Biochemist: Tyrosine stands out at this site, recurring along the loops among lysines and phenylalanines. The target is a LytR/CpsA/Psr regulator C-terminal domain-containing protein, possibly just one domain of it, and the binder is a 90-residue minibinder.

The target sequence is MSSFDITEKRLCINIFKFNKAYYFKHFFDDPELFQELEPYYEKASYRFKMTSAGARNKVMKYLDRKGFDPNIIEDAAPFTVEIGKYQNYGELLKNSVESYPLRDKVVLVMKDIVWVEQALVKGVLLKNYM

The starting binder is QTLAEILKEQIKNGKYPKYVSLRILMELAFLKQELKILEEFLKDDPDSEYLKEQIEEVKEEMREYRALLEEIAKKYKDNKEVQEMIKEFN

Predicted structure:
């Protein structure tokens, strides 16, 4: 039954505010789209960075025009997971916007709720950082 | 189709060498970070067969992406931007 599939499904992109900048992580399959956003790409951390609310708004409008649903995340706690040394976290690490290695664990801020749920399936403890 | 297979085809395509180079380097950077974390965990539990197996799996995947990096470095040896990008990673 597909009579109601007129609306294009949009991929969510969560834009996280850390300190005074805005960050998101997304692997664009369209090289031309990536080229347009390349000025915002932070190579050192492999994520996009906007250093002002103006830049953030400009990127959000562009993403919206390109079929994405950009959202601003002021509180990263619901996206934050803790991964122990006996857990397979490779895909979780790749899909995190921030990581904080500790002695016997790593804390990840996941890029979206889908990846938080993947962490829960793998038995990773969800930890709220407030 | 795996990401490594997709990237290999994109190297052959030759259309976006800067983009393909960056994607390969991103995967290697994530694997290097994972390896570093696993090696620290192994220090605390040096007899863990699980940690040793995970380390070897990560190293094997790194070899796959390093081979792709060698392919693109060779194909684009005269591309200054690609060569600088690879040099900065190492």
């Amino acid at each position: 039954m597909s009579s109601f599939d007129i609306t294009e499904k949009r991929l969510c992109i969560n834009i996280f505010k850390f300190n005074k900048a805005y960050y998101f992580k997304h692997f664009f399959d369209d090289p031309e789209l990536f080229q347009e956003l390349e000025p915002y790409y932070e190579k050192a951390s492999y994520r996009f960075k906007m250093t002002s609310a103006g830049a953030r708004n400009k990127v959000m409008k562009y993403l919206d025009r390109k079929g994405f649903d950009p959202n601003i995340i002021e509180d990263a706690a619901p996206f934050t997971v803790e991964i122990g040394k006996y857990q397979n976290y490779g895909e979780l690490l790749k899909n995190s916007v921030e990581s904080y290695p500790l002695r016997d664990k790593v804390v990840l801020v996941m890029k979206d709720i889908v990846w938080v749920e993947q962490a829960l399936v793998k038995g990773v403890l969800l930890k709220n950082y407030m | 189709q795996t990401l490594a297979e997709i990237l290999k085809e994109q190297i052959k395509n030759g259309k976006y060498p800067k983009y393909v180079s960056l994607r390969i380097l991103m995967e290697l950077a994530f694997l290097k970070q994972e390896l570093k974390i696993l090696e620290e965990f192994l220090k605390d539990d040096p007899d863990s067969e699980y940690l040793k197996e995970q380390i070897e799996e990560v190293k094997e995947e790194m070899r796959e992406y390093r081979a792709l990096l060698e392919e693109i470095a060779k194909k684009y040896k005269d591309n200054k931007e690609v060569q600088e990008m690879i040099k900065e990673f190492n």

Structural biologist: Every structure and outcome here is a model's prediction, plausible but untested by experiment.

Biochemist: Do Glu34Tyr in the binder's second helix and Asp45Phe in the following loop improve binding?

Structural biologist: No, it is predicted to be worse. The model cannot place the binder reliably with or without these aromatic rings, so contacts offer no explanation. The starting design remains the parent sequence, the one we build on.

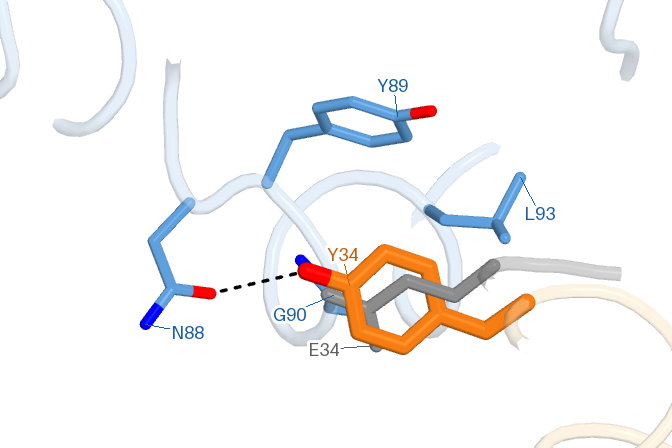
Glu34Tyr near target Asn88, Tyr89, Gly90 and Leu93, with the old side chain gray, the new one orange and target residues blue. Here and below, any dashes link polar atoms that lie close in one sampled model; only those that persist from model to model count as bonds in the text.

Biochemist: Is binding impaired by Tyr16Asp, in a loop, with Lys18His in the second helix?

Structural biologist: No, predicted binding is about the same. The pair makes this region more negative, but the placement stays uncertain, and neither is kept.

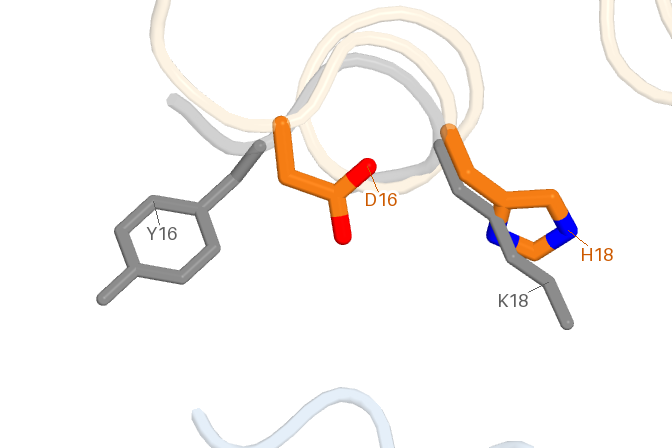
Tyr16Asp and Lys18His, with the old binder laid onto the new pose and no target residue close enough to draw.

Biochemist: Would the binder do better or worse after Leu25Ile, in the same helix?

Structural biologist: Neither, it should be similar. Moving the branch in a hydrophobic side chain leaves the binding mode unresolved, and leucine stays.

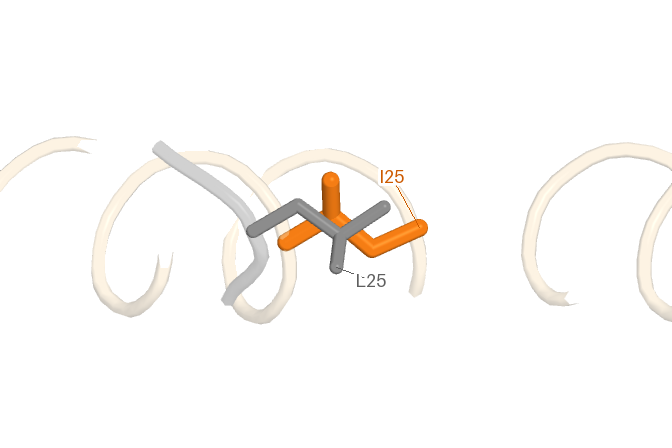
Leu25Ile, with no target residue close enough to draw.

Biochemist: Do Leu22Phe and Ile37Val in the second helix, with Gln54Thr in the third, weaken or strengthen binding?

Structural biologist: They weaken it in the prediction and are dropped. One side chain grows and two shrink, but without a dependable pose I cannot say which matters.

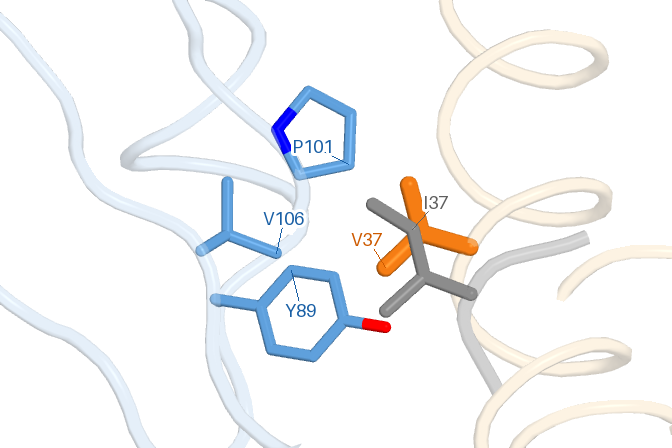
Ile37Val near target Tyr89, Pro101 and Val106.

Biochemist: Do Phe30Gln and Lys32Arg in the second helix, with Tyr50Phe in the third, make the binder stick better?

Structural biologist: Yes, predicted binding improves, and a credible pose emerges. Binder Gln30 rests against target Tyr46 and Lys94, while binder Phe50 lies against target Tyr86 and Gln87. Arg32 has no lasting contact. Glutamine may suit its partly polar surroundings better than phenylalanine, though no substitution is isolated. All three enter the parent sequence.

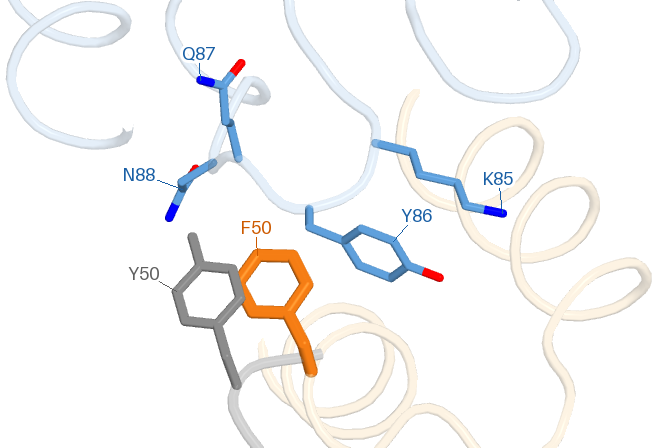
Tyr50Phe near target Lys85, Tyr86, Gln87 and Asn88.

Biochemist: Would a Glu34Met variant bind more weakly than this parent sequence, or more strongly?

Structural biologist: Probably neither; they are predicted to be roughly equal. The glutamate only grazes target Tyr89, Gly90 and Leu93. Methionine settles against Gly90 and Leu93, but that nonpolar contact brings no clear gain and is not kept.

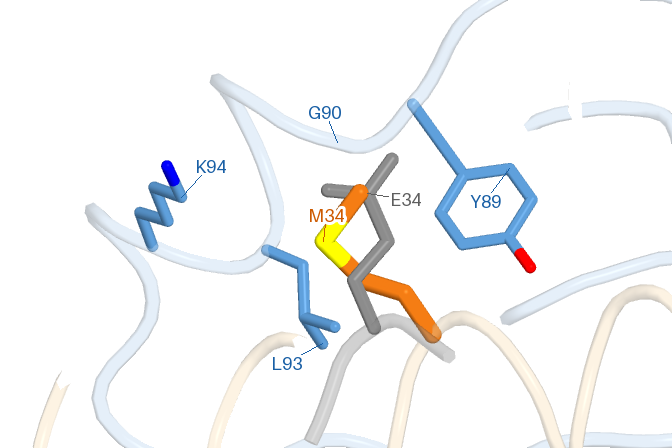
Glu34Met near target Tyr89, Gly90, Leu93 and Lys94.

Biochemist: Does Arg32Leu make it bind better?

Structural biologist: No, modelled binding is worse and the pose becomes unreliable. Arg32 has no persistent partner on the target, so contacts don't explain this. Perhaps the position prefers a charged, water-friendly side chain. Arginine stays.

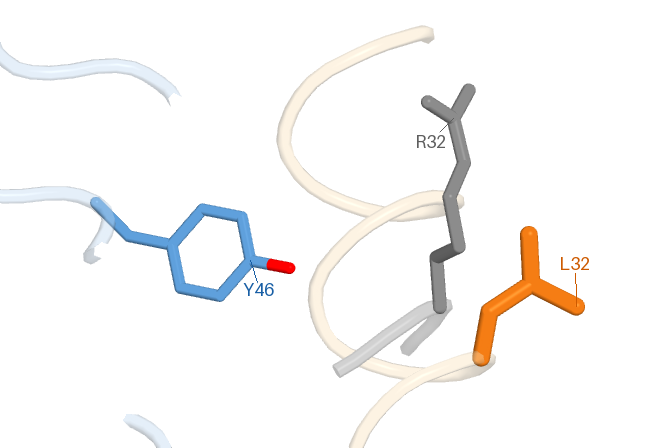
Arg32Leu near target Tyr46.

Biochemist: Is binding impaired by Met26Trp with Ala29Met, both in the second helix?

Structural biologist: Yes, the model expects so. In the parent sequence, Met26 nestles against target Phe27, Phe34 and Tyr41, while Ala29 touches target Tyr46 and hydrogen-bonds to it through its own backbone. With both enlarged, there is no trustworthy pose. Crowding is a plausible cause, and the pair is dropped.

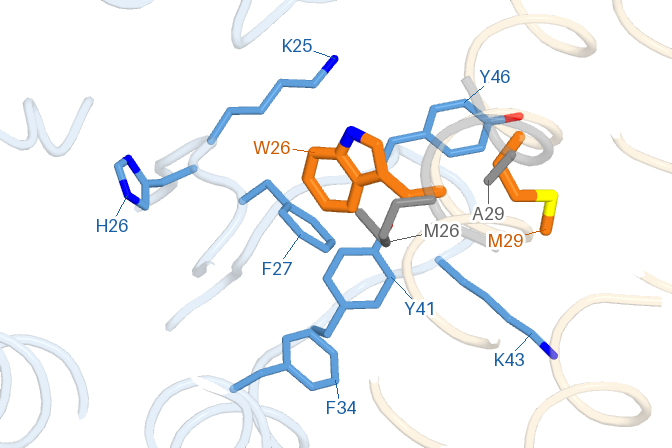
Met26Trp and Ala29Met near target Lys25, His26, Phe27, Phe34, Tyr41, Lys43 and Tyr46.

Biochemist: Would binding be better or worse after Tyr19Phe, early in that helix?

Structural biologist: Neither, it should be similar. The tyrosine leans on target Pro31. Phenylalanine also reaches target Phe27 and Phe34, and binder Met26 picks up target Tyr46. The hydroxyl seems dispensable here, but the extra contacts buy nothing evident, so tyrosine stays.

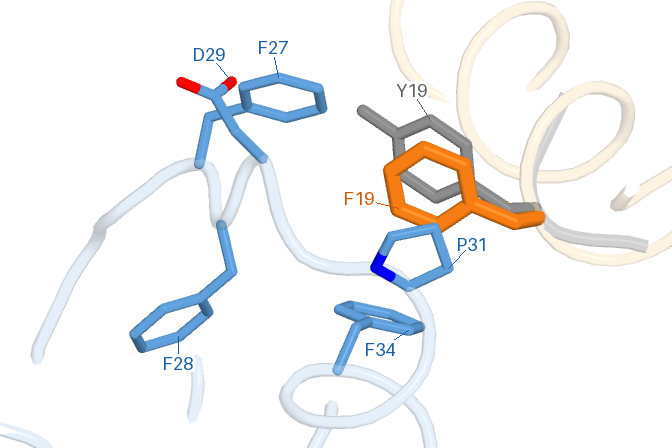
Tyr19Phe near target Phe27, Phe28, Asp29, Pro31 and Phe34, with the old binder laid onto the new pose.

Biochemist: Does Glu34Tyr with Asp44Gln, at the end of that helix, weaken or strengthen binding?

Structural biologist: It strengthens predicted binding, and both are carried forward. Tyr34 lies across target Tyr89, Gly90 and Leu93, which glutamate merely brushes. Asp44 hardly reaches target Lys85 and Arg103, whereas the longer glutamine hydrogen-bonds to Lys85 and the Arg103 backbone and rests against Arg103.

Binder Gln30 also gains a hydrogen bond to target Lys25, while binder Met26 and Leu38 lose target Phe27 and Tyr89, respectively. I cannot divide the credit. Glu34Tyr's earlier poor showing comes with a different partner substitution and a parent lacking a settled pose.

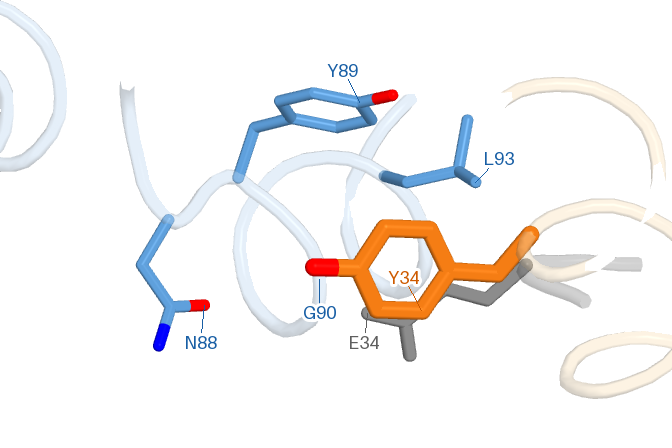
Glu34Tyr near target Asn88, Tyr89, Gly90 and Leu93.

Biochemist: Does Tyr19Phe, now with Phe50Met and Leu51Lys in the third helix, help it stick?

Structural biologist: No, predicted binding is far worse, with no reliable pose. In this parent, Tyr19 hydrogen-bonds to the backbone of target Phe28, which phenylalanine's ring cannot do. Phe50 and Leu51 both cover target Tyr86, and the substitutions put a flexible chain and a charge there. Since Tyr19Phe alone is tolerated in the earlier parent, I suspect the Tyr86 patch, but cannot prove it. None is kept.

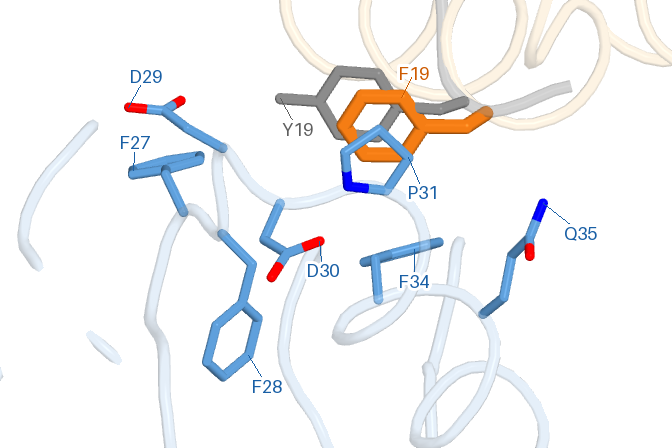
Tyr19Phe near target Phe27, Phe28, Asp29, Asp30, Pro31, Phe34 and Gln35.

Biochemist: Would Ala29Asn with Gln44Pro bind more weakly than the parent sequence, or more strongly?

Structural biologist: Much more weakly, the model suggests, so both are dropped. Asn29 still touches target Tyr46 and makes a backbone hydrogen bond to it. Pro44 loses glutamine's hydrogen bonds and only skims target Lys85. Binder Gln30 also loses its bond to target Lys25, and binder Phe41 leaves target Val106. Proline disrupts helices and is the likelier culprit, though asparagine may contribute.

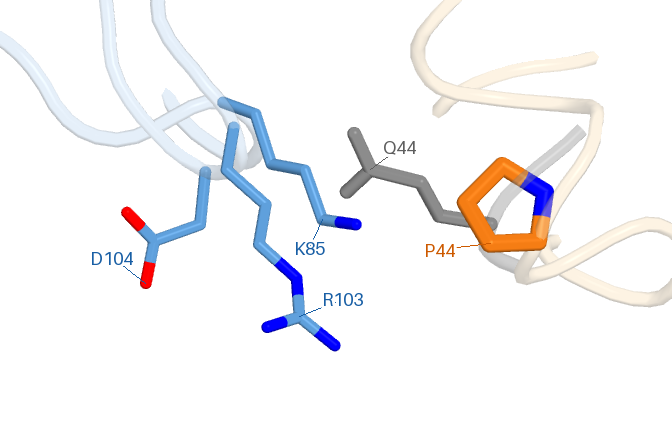
Gln44Pro near target Lys85, Arg103 and Asp104.

Biochemist: Do Glu27Asp and Gln44Asp, both in the second helix, improve binding?

Structural biologist: No, computed binding is far worse. Binder Glu27 forms a salt bridge with target Lys94, which the shorter aspartate loses. Asp44 gains a salt bridge to target Arg103 but gives up glutamine's hydrogen bonds, and the bond from binder Gln30 to target Lys25 goes too. Reach may matter more than charge alone. The parent sequence stands.

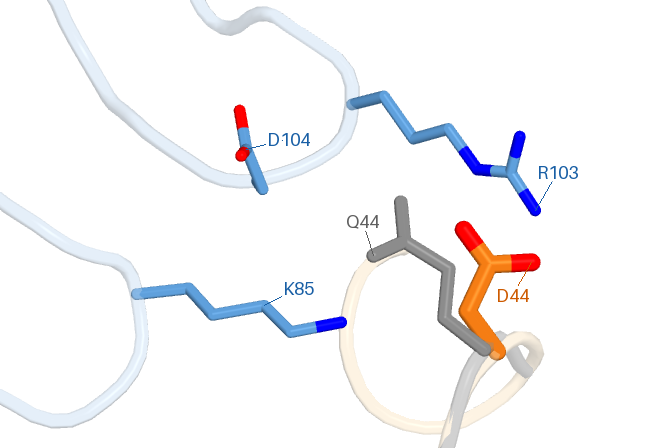
Gln44Asp near target Lys85, Arg103 and Asp104.

Biochemist: Is binding impaired by Met26Ala?

Structural biologist: Not at all; it is predicted to be enhanced, and alanine is kept. Methionine in this parent touches target Tyr41, whereas alanine touches target Tyr46, and binder Lys18 gains packing against target Glu38. A small side chain may let the helix seat better, which also fits the poor result for the design containing Trp26.

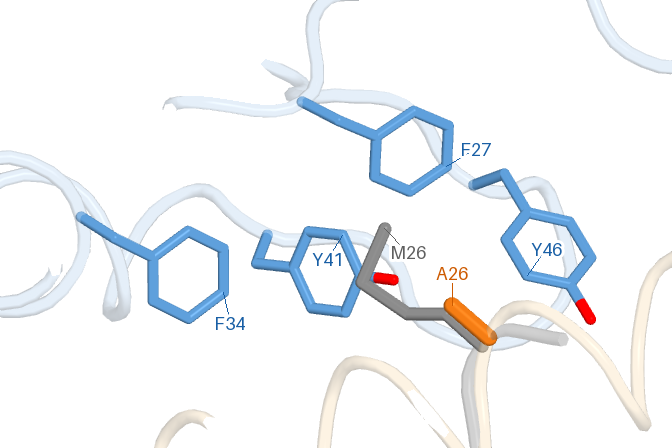
Met26Ala near target Phe27, Phe34, Tyr41 and Tyr46.

Biochemist: Would binding be better or worse after Lys18His on its own?

Structural biologist: Neither, by the prediction. Both residues lie against target Glu38, and histidine replaces the salt bridge with a hydrogen bond. Either polar partner seems to serve, and lysine stays.

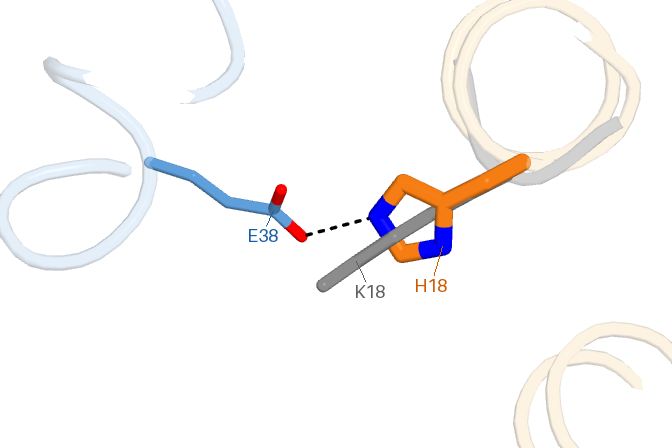
Lys18His beside target Glu38.

Biochemist: Does Ile6Lys, in the first helix, weaken or strengthen binding?

Structural biologist: Neither; modelled binding is steady. Isoleucine has no consistent target contact, and lysine only just reaches target Asp29, probably too loosely for the opposite charges to help. It is not kept.

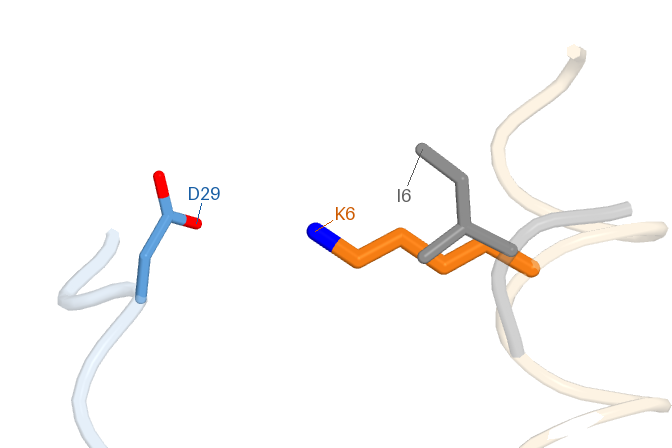
Ile6Lys near target Asp29.

Biochemist: Does Ala29Gly make the binder stick better?

Structural biologist: Yes, predicted binding improves, and glycine is kept. It loses alanine's packing against target Tyr46 but retains the backbone hydrogen bond. Glycine usually costs helix stability, so I infer that a close backbone approach outweighs that here. The poorer designs containing Met29 or Asn29 agree, although each carries another substitution.

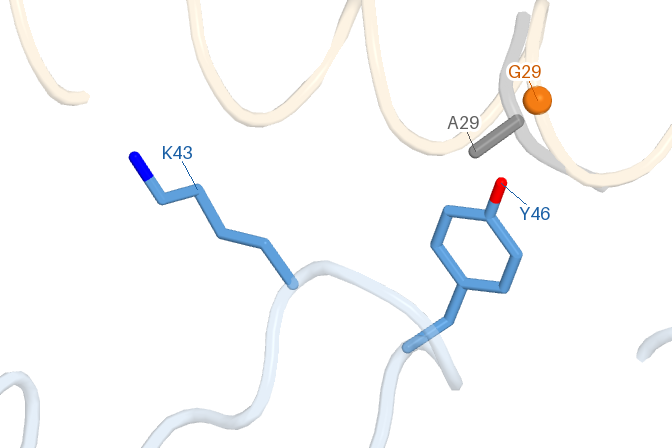
Ala29Gly near target Lys43 and Tyr46.

Biochemist: Which design is best overall?

Structural biologist: That one, combining Met26Ala, Ala29Gly, Phe30Gln, Lys32Arg, Glu34Tyr, Asp44Gln and Tyr50Phe. It is predicted to bind far better than the start, with a confidently modelled interface.

Its sequence is QTLAEILKEQIKNGKYPKYVSLRILAELGQLRQYLKILEEFLKQDPDSEFLKEQIEEVKEEMREYRALLEEIAKKYKDNKEVQEMIKEFN

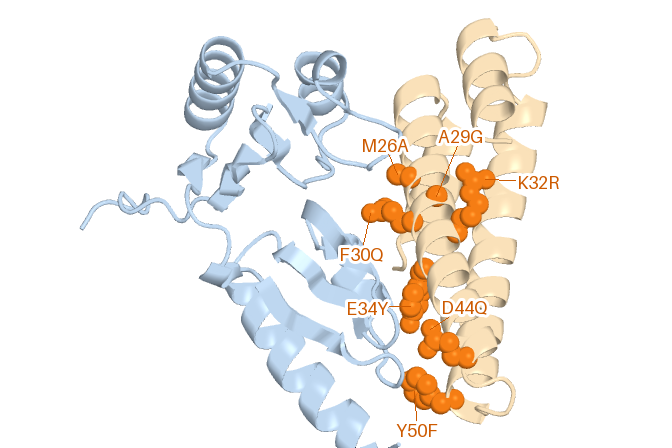
The whole final complex, with the target pale blue, the binder pale orange and side chains that differ from the start as orange spheres.

Biochemist: So what does this target want from a binder?

Structural biologist: The predictions favor a long helix with rings and hydrophobic side chains along it. Binder Tyr19 and Leu22 meet the patch around target Phe34, while binder Tyr34, Ile37 and Phe41 gather around target Tyr89. From the next helix, binder Phe50 and Leu51 cover target Tyr86. Near target Phe27 and Tyr46, small residues are favored: alanine at binder position 26 and glycine at 29.

They also favor polar side chains long enough to reach their partners: binder Gln30 to target Lys25, Glu27 to target Lys94, Gln44 to target Lys85 and Arg103, and lysine or histidine at 18 to target Glu38. They argue against leucine at binder position 32. With less certainty, since these changes come in groups, they disfavor bulk at 26 and 29, aspartate at 27 or 44, proline at 44, and giving up the ring and nonpolar cover over target Tyr86.